# Nanobody substitutions against a Caballeronia helix-turn-helix regulator

A tryptophan on a helix was the most distinctive residue of this site, with methionine, leucine and alanine nearby. The target was a helix-turn-helix transcriptional regulator from an unclassified Caballeronia, possibly just one domain of it.

Target sequence: MVDRKGAAKLLGKSLMTIAWLESNDPDFPAPFTLGKNNFYFLTNDLRAYVLKKAAQAKALKQQKMQAGSKT

Starting nanobody: QVQLVESGGGLVQAGGSLRLSCGASGTTDSIDIMGWYRQASGKQRELVASIFIGGGTNYADSVKGRFTISRDNAKNTVYLQMNSLKPEDTAVYYCKAMRMRGDRLYEYWGQGTQVTVSS

The predicted pose of the binder on its target:
């Protein structure tokens, strides 16, 4: 598991981007606490999020290539 | 103690423009992310635009090219320039501020300002 700084490093994003994703992307993993105001993510949940986004991007690219063939 | 005050809402004809402002008071600290959300009657609140302290922006697809978010970091104030307004832009617009302190995330909401676009 990693904290918000660790999540930022793992995803290659700023800490503020992690906070933004927590608030605005329903697919982004929810942080959890073990007490004492420390918040964590499971590394596997972050990996699954990245894989989901990669699959969505691939599907969109394929859709755009099909739509462009009709013009 | 952070308080957000929106202004600039109102009634405007389709194709018109409005500029929303939101000032954060009760702190001298920088606000990391500021943004605008809207909620039309009977719908869920949605992100309209956000801006990071470093200037990075995000926009909902429905407003790209028509709306521009900006901020004044010295005043902790965020602006939304809304051009080419459509009746479907009618909603209560809420200002939001997000601040990181250590590993803690603080979120603050304004009271909302009504924007009504008539046909």

All structures were computed, and each outcome came from comparing modelled interfaces rather than from measurement. Numbering is sequential along each chain, not by an antibody scheme.

Initially, the nanobody's CDR1 and CDR2 gathered around target M16 and W20, its framework reached target W20 and N24, and CDR3 met target R4, L15, A19, S23 and N37. Each candidate was built from the running best and compared with it.

## F52Q + L105W

F52Q + L105W scored below the starting design. F52 in CDR2 had rested against target M16, T17 and W20, and L105 in CDR3 against A19. The candidate could not be placed reliably, leaving its contacts unknown. Glutamine may have been a poor replacement for a ring on that nonpolar surface.

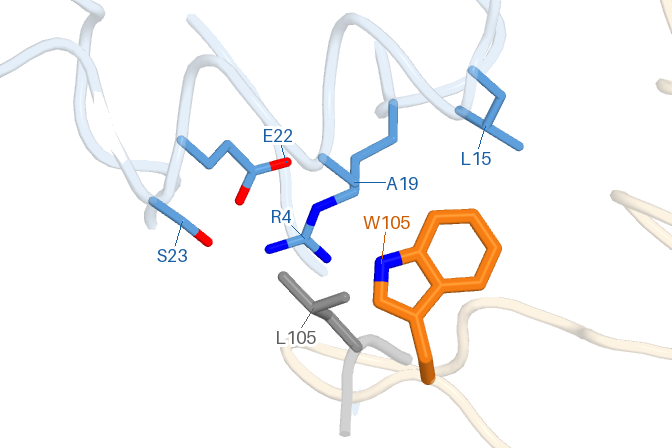
L105W beside target R4, L15, A19, E22 and S23, with the old side chain gray, the new one orange and the target's residues blue. In every panel, a dashed line is a polar contact in that particular model; some don't hold up in repeat predictions, and the text doesn't count them.

## F52V + N58D + R104Y

F52V + N58D + R104Y was predicted to impair binding, and its placement was uncertain. Valine offered less surface than F52, aspartate put a charge where N58 had met target W20, and tyrosine replaced an arginine touching target N37. Any of these could have been responsible.

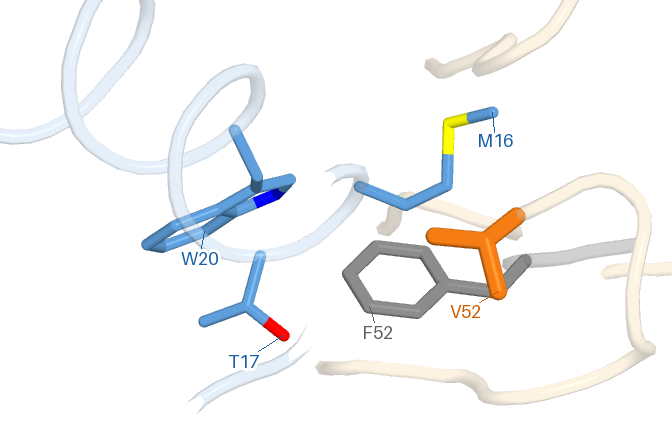
F52V with target M16, T17 and W20.

## I33M + S50V

I33M + S50V also scored below the starting design, without a dependable binding mode. I33 in CDR1 had touched target M16 and W20, while S50 in CDR2 hydrogen-bonded to W20. Valine has no hydroxyl to make that bond, a plausible cost, though methionine's flexibility may also have mattered.

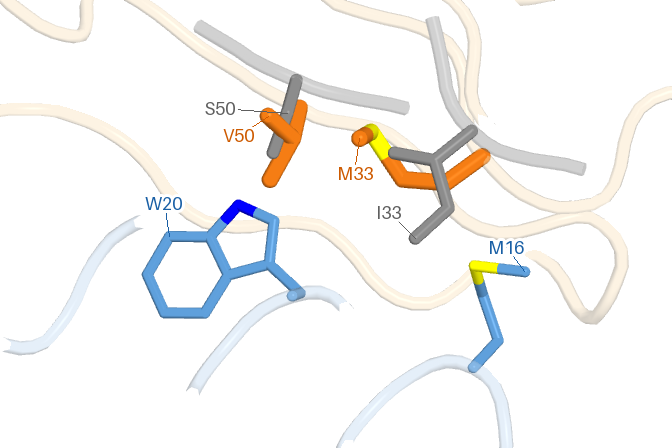
I33M and S50V with target M16 and W20.

## N58H + M100L

N58H + M100L was predicted to improve binding and became the running best. Histidine kept the CDR2 contact with target W20. In CDR3, M100 had touched only target L15, whereas leucine also reached M16 and A19. Fuller coverage of this hydrophobic patch was a likely reason, although the substitutions were not tested separately.

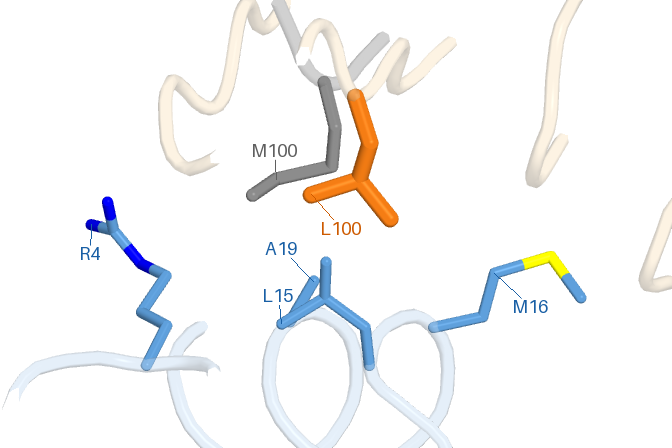
M100L with target R4, L15, M16 and A19.

## L100I + D103L + L105F

L100I + D103L + L105F scored above the running best and replaced it. Isoleucine kept leucine's partners. D103 had hydrogen-bonded to the backbone of target R4 and K5, but sat near the like-charged target D3. Leucine removed that charge, lay against D3 and K5, and kept its own backbone bond to R4.

L105 had touched target R4 and A19, and phenylalanine added L15, I18 and E22. Less repulsion and wider packing probably outweighed the lost hydrogen bonds and M98's lost contact with target S23.

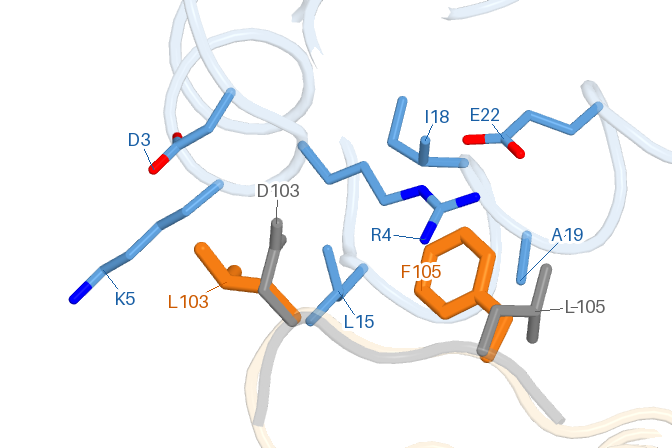
D103L and L105F with target D3, R4, K5, L15, I18, A19 and E22.

## S50V + I100E

S50V + I100E was predicted to be strongly deleterious, and no trustworthy complex emerged. Valine again removed the hydroxyl that bonded to target W20. Glutamate brought a charge to the position facing target L15, M16 and A19, where shedding its water would probably have been costly.

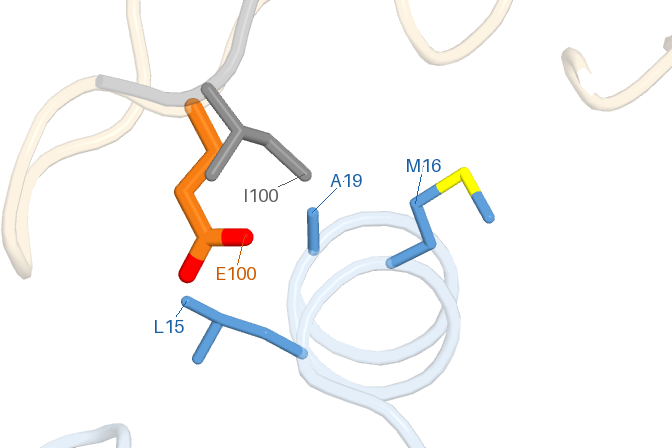
I100E laid onto the earlier design's pose, with target L15, M16 and A19.

## H58Y + L103H + F105W

H58Y + L103H + F105W scored far below the running best. Y58 still touched target W20, and W105 kept phenylalanine's partners. H103 retained the backbone bond to target R4 but lost leucine's contacts with D3 and K5, while F52 lost target M16. These modest changes did not clearly explain so large a drop.

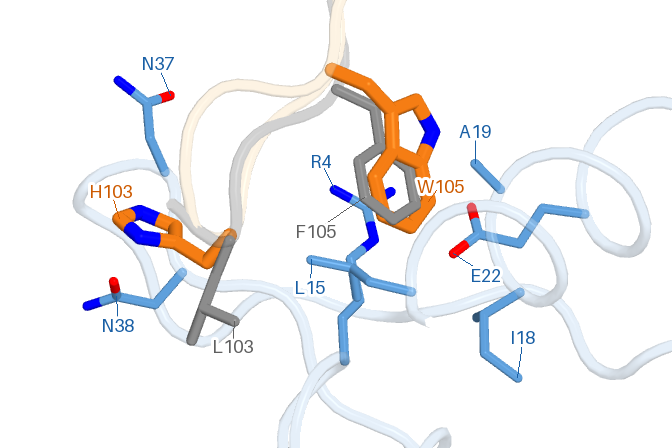
F105W and L103H with target R4, L15, I18, A19, E22, N37 and N38.

## D32N + H58Y

D32N + H58Y was predicted to be neutral and was not kept. Residue 32 in CDR1 still touched target M16, and residue 58 still touched W20. L103 gained target L15, while F52 again lost M16. Since H58Y was tolerated here, the previous drop more likely involved L103H or F105W.

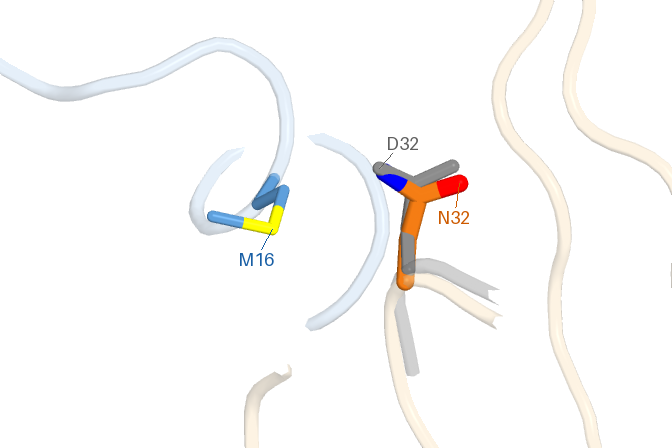
D32N with target M16.

## S50G + F52H + I53R

A large loss of binding was predicted for S50G + F52H + I53R, whose orientation was unresolved. Together they removed the hydroxyl bonded to target W20, made the ring over M16 and W20 more polar, and put a charge where I53 had touched M16. CDR2 probably no longer matched this greasy surface.

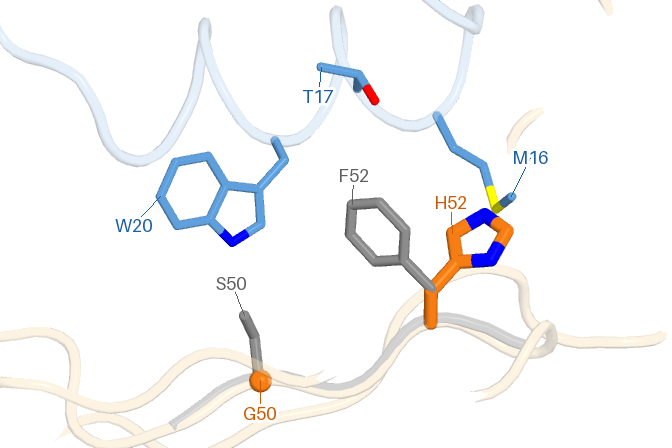
F52H and S50G laid onto the earlier design's pose, with target M16, T17 and W20.

## D32N + S50T + G56R

D32N + S50T + G56R was predicted to be beneficial, and all three were carried forward. N32 stayed against target M16. Threonine preserved serine's hydrogen bond to target W20 and added packing, plausibly through its extra methyl group. G56 in CDR2 had made no consistent contact, whereas arginine hydrogen-bonded to target T17. L103 also picked up target L15.

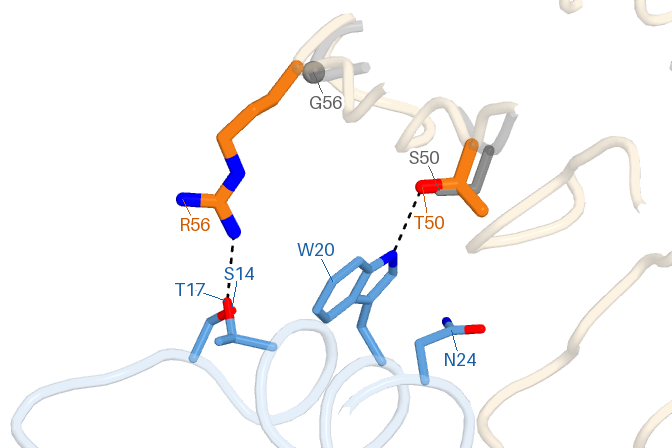
S50T and G56R with target S14, T17, W20 and N24.

## I33F + R104K

I33F + R104K scored level with the running best and was set aside. Phenylalanine kept target W20 but exchanged M16 for A19. Lysine settled against target N37, where arginine had only grazed R4, K36 and N37. Meanwhile, I53 lost target M16 and I100 lost L15, so gains and losses may have cancelled.

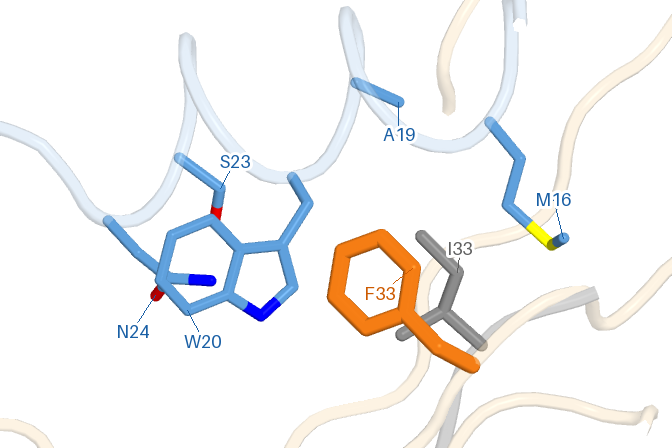
I33F with target M16, A19, W20, S23 and N24.

## M98L + I100P + R104Y

M98L + I100P + R104Y was predicted to impair binding severely, leaving no credible placement. M98 had touched target A19, and I100 had covered L15, M16 and A19, while R104 made little contact. Proline could have distorted CDR3 as well as reducing that coverage, but its effect was not isolated.

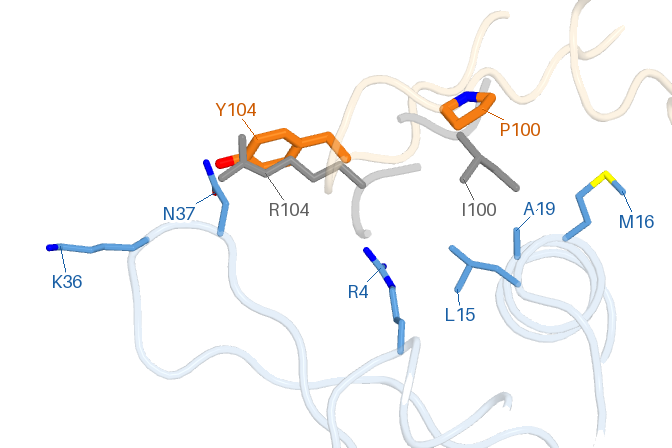
I100P and R104Y laid onto the earlier design's pose, with target R4, L15, M16, A19, K36 and N37.

## T50S + M98G + L103Y

T50S + M98G + L103Y scored far below the running best, and its contacts could not be trusted. Serine had worked in earlier designs, so suspicion fell more on glycine deleting the side chain against target A19, or tyrosine crowding leucine's place beside target D3, K5 and L15.

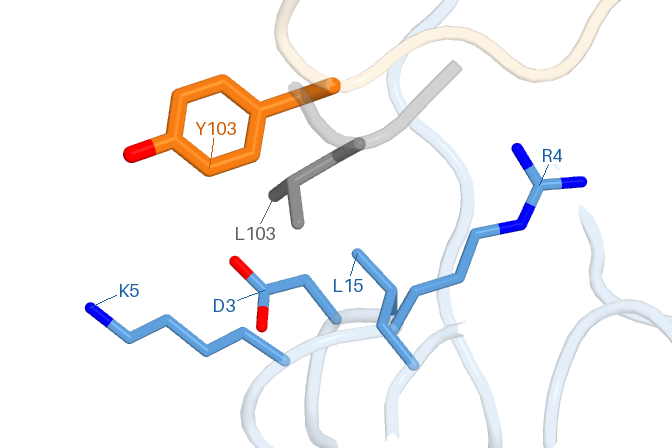
L103Y laid onto the earlier design's pose, with target D3, R4, K5 and L15.

## I53F + I100G + L103I

For I53F + I100G + L103I, the prediction was strongly deleterious, with the binding mode in doubt. Glycine left no side chain to cover target L15, M16 and A19. The other substitutions stayed hydrophobic but altered the shapes beside target M16 and D3, so they may have contributed.

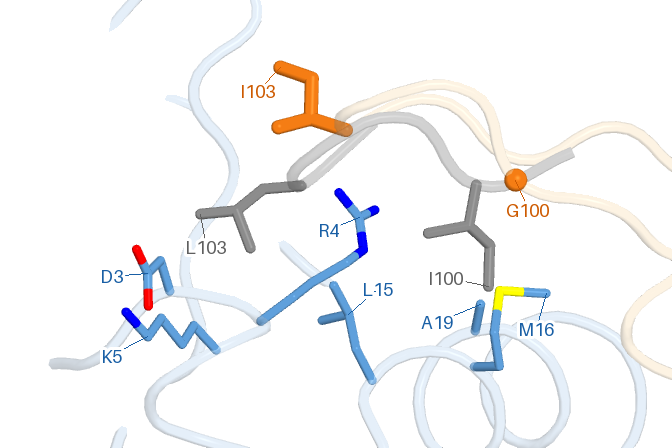
L103I and I100G with target D3, R4, K5, L15, M16 and A19.

## H58N + G102L + L103V

H58N + G102L + L103V scored far lower than the running best and did not dock convincingly. Asparagine restored the original residue beside target W20. G102 had only brushed target L15, but leucine might have strained CDR3 there, and valine may have been too short to replace L103.

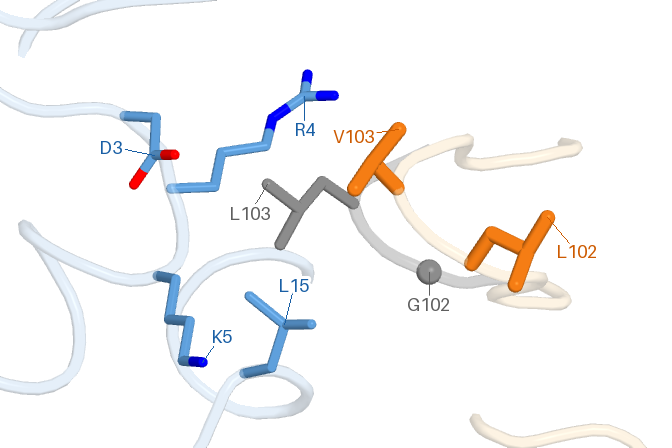
L103V and G102L laid onto the earlier design's pose, with target D3, R4, K5 and L15.

## I33D + L103D + F105V

I33D + L103D + F105V was predicted to impair binding greatly, with no reliable arrangement of the chains. It put a charge at the position facing target M16 and W20, returned an acid to the vicinity of target D3, and removed the ring spanning target R4, L15, I18, A19 and E22. Each was a plausible liability.

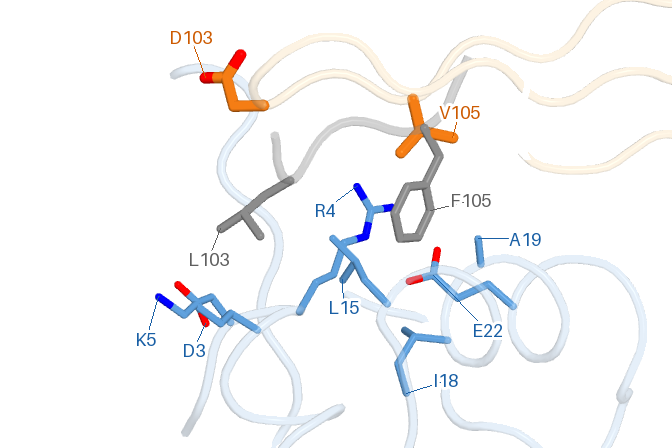
F105V and L103D laid onto the earlier design's pose, with target D3, R4, K5, L15, I18, A19 and E22.

## R104Q + E107H

R104Q + E107H scored above the running best and was kept. Glutamine replaced arginine's glancing contacts with a hydrogen bond to the backbone of target N37, and removed a positive charge near target R4 and K36. H107 in CDR3 only skimmed target S23, giving up glutamate's hydrogen bond. The contacts suggested that Q104 helped more, without proving it.

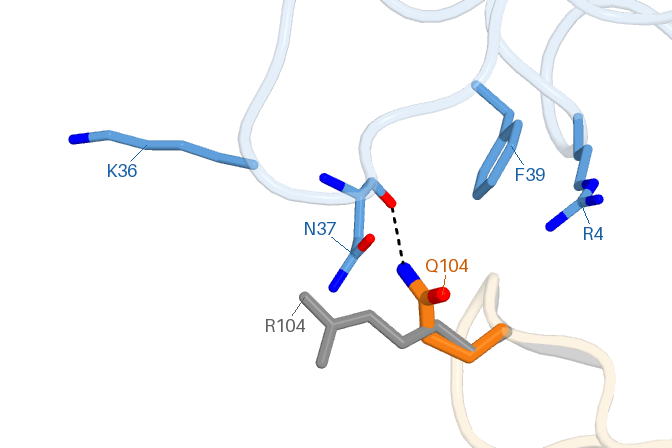
R104Q with target R4, K36, N37 and F39.

## The overall best

That candidate was the overall best, scoring far above the start with a confidently predicted interface. It carried D32N + S50T + G56R + N58H + M100I + D103L + R104Q + L105F + E107H. In its model, K96 hydrogen-bonded to target S23, and the bond from R56 to target T17 was no longer evident.

Final nanobody: QVQLVESGGGLVQAGGSLRLSCGASGTTDSINIMGWYRQASGKQRELVATIFIGGRTHYADSVKGRFTISRDNAKNTVYLQMNSLKPEDTAVYYCKAMRIRGLQFYHYWGQGTQVTVSS

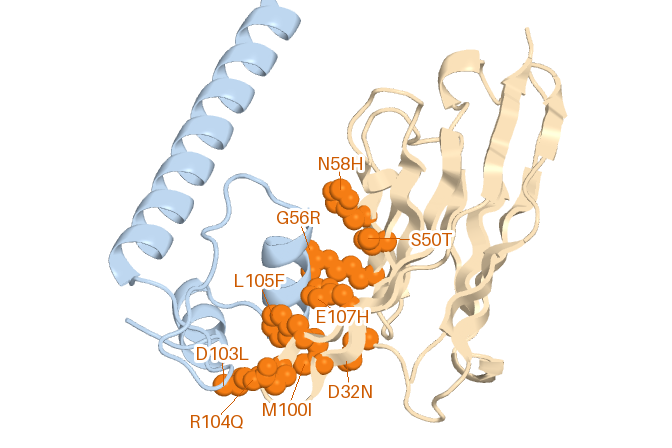
The whole final complex, with the target pale blue, the binder pale orange and side chains that differ from the start as orange spheres.

## What this target wants from a binder

The predictions favored nonpolar coverage of target M16 and W20 by binder I33, F52 and I53, with framework L47 and a ring at 58 also against W20. Position 50 appeared to need a small hydroxyl side chain to hydrogen-bond with that tryptophan.

In CDR3, they favored methionine at 98 against target A19, leucine or isoleucine at 100 over L15, M16 and A19, leucine at 103 beside D3 and K5, and phenylalanine at 105 reaching I18 and E22. Polar groups suited the edges, where binder Y37, K96 and Q104 bonded to target N24, S23 and N37, respectively.

The predictions argued against charges facing the hydrophobic patch, an acid near target D3, losing the hydroxyl at 50, and glycine or proline in place of CDR3's packing residues. Even conservative replacements for L103 appeared only in lower-scoring candidates. Because substitutions always came in groups, these preferences remained inferences.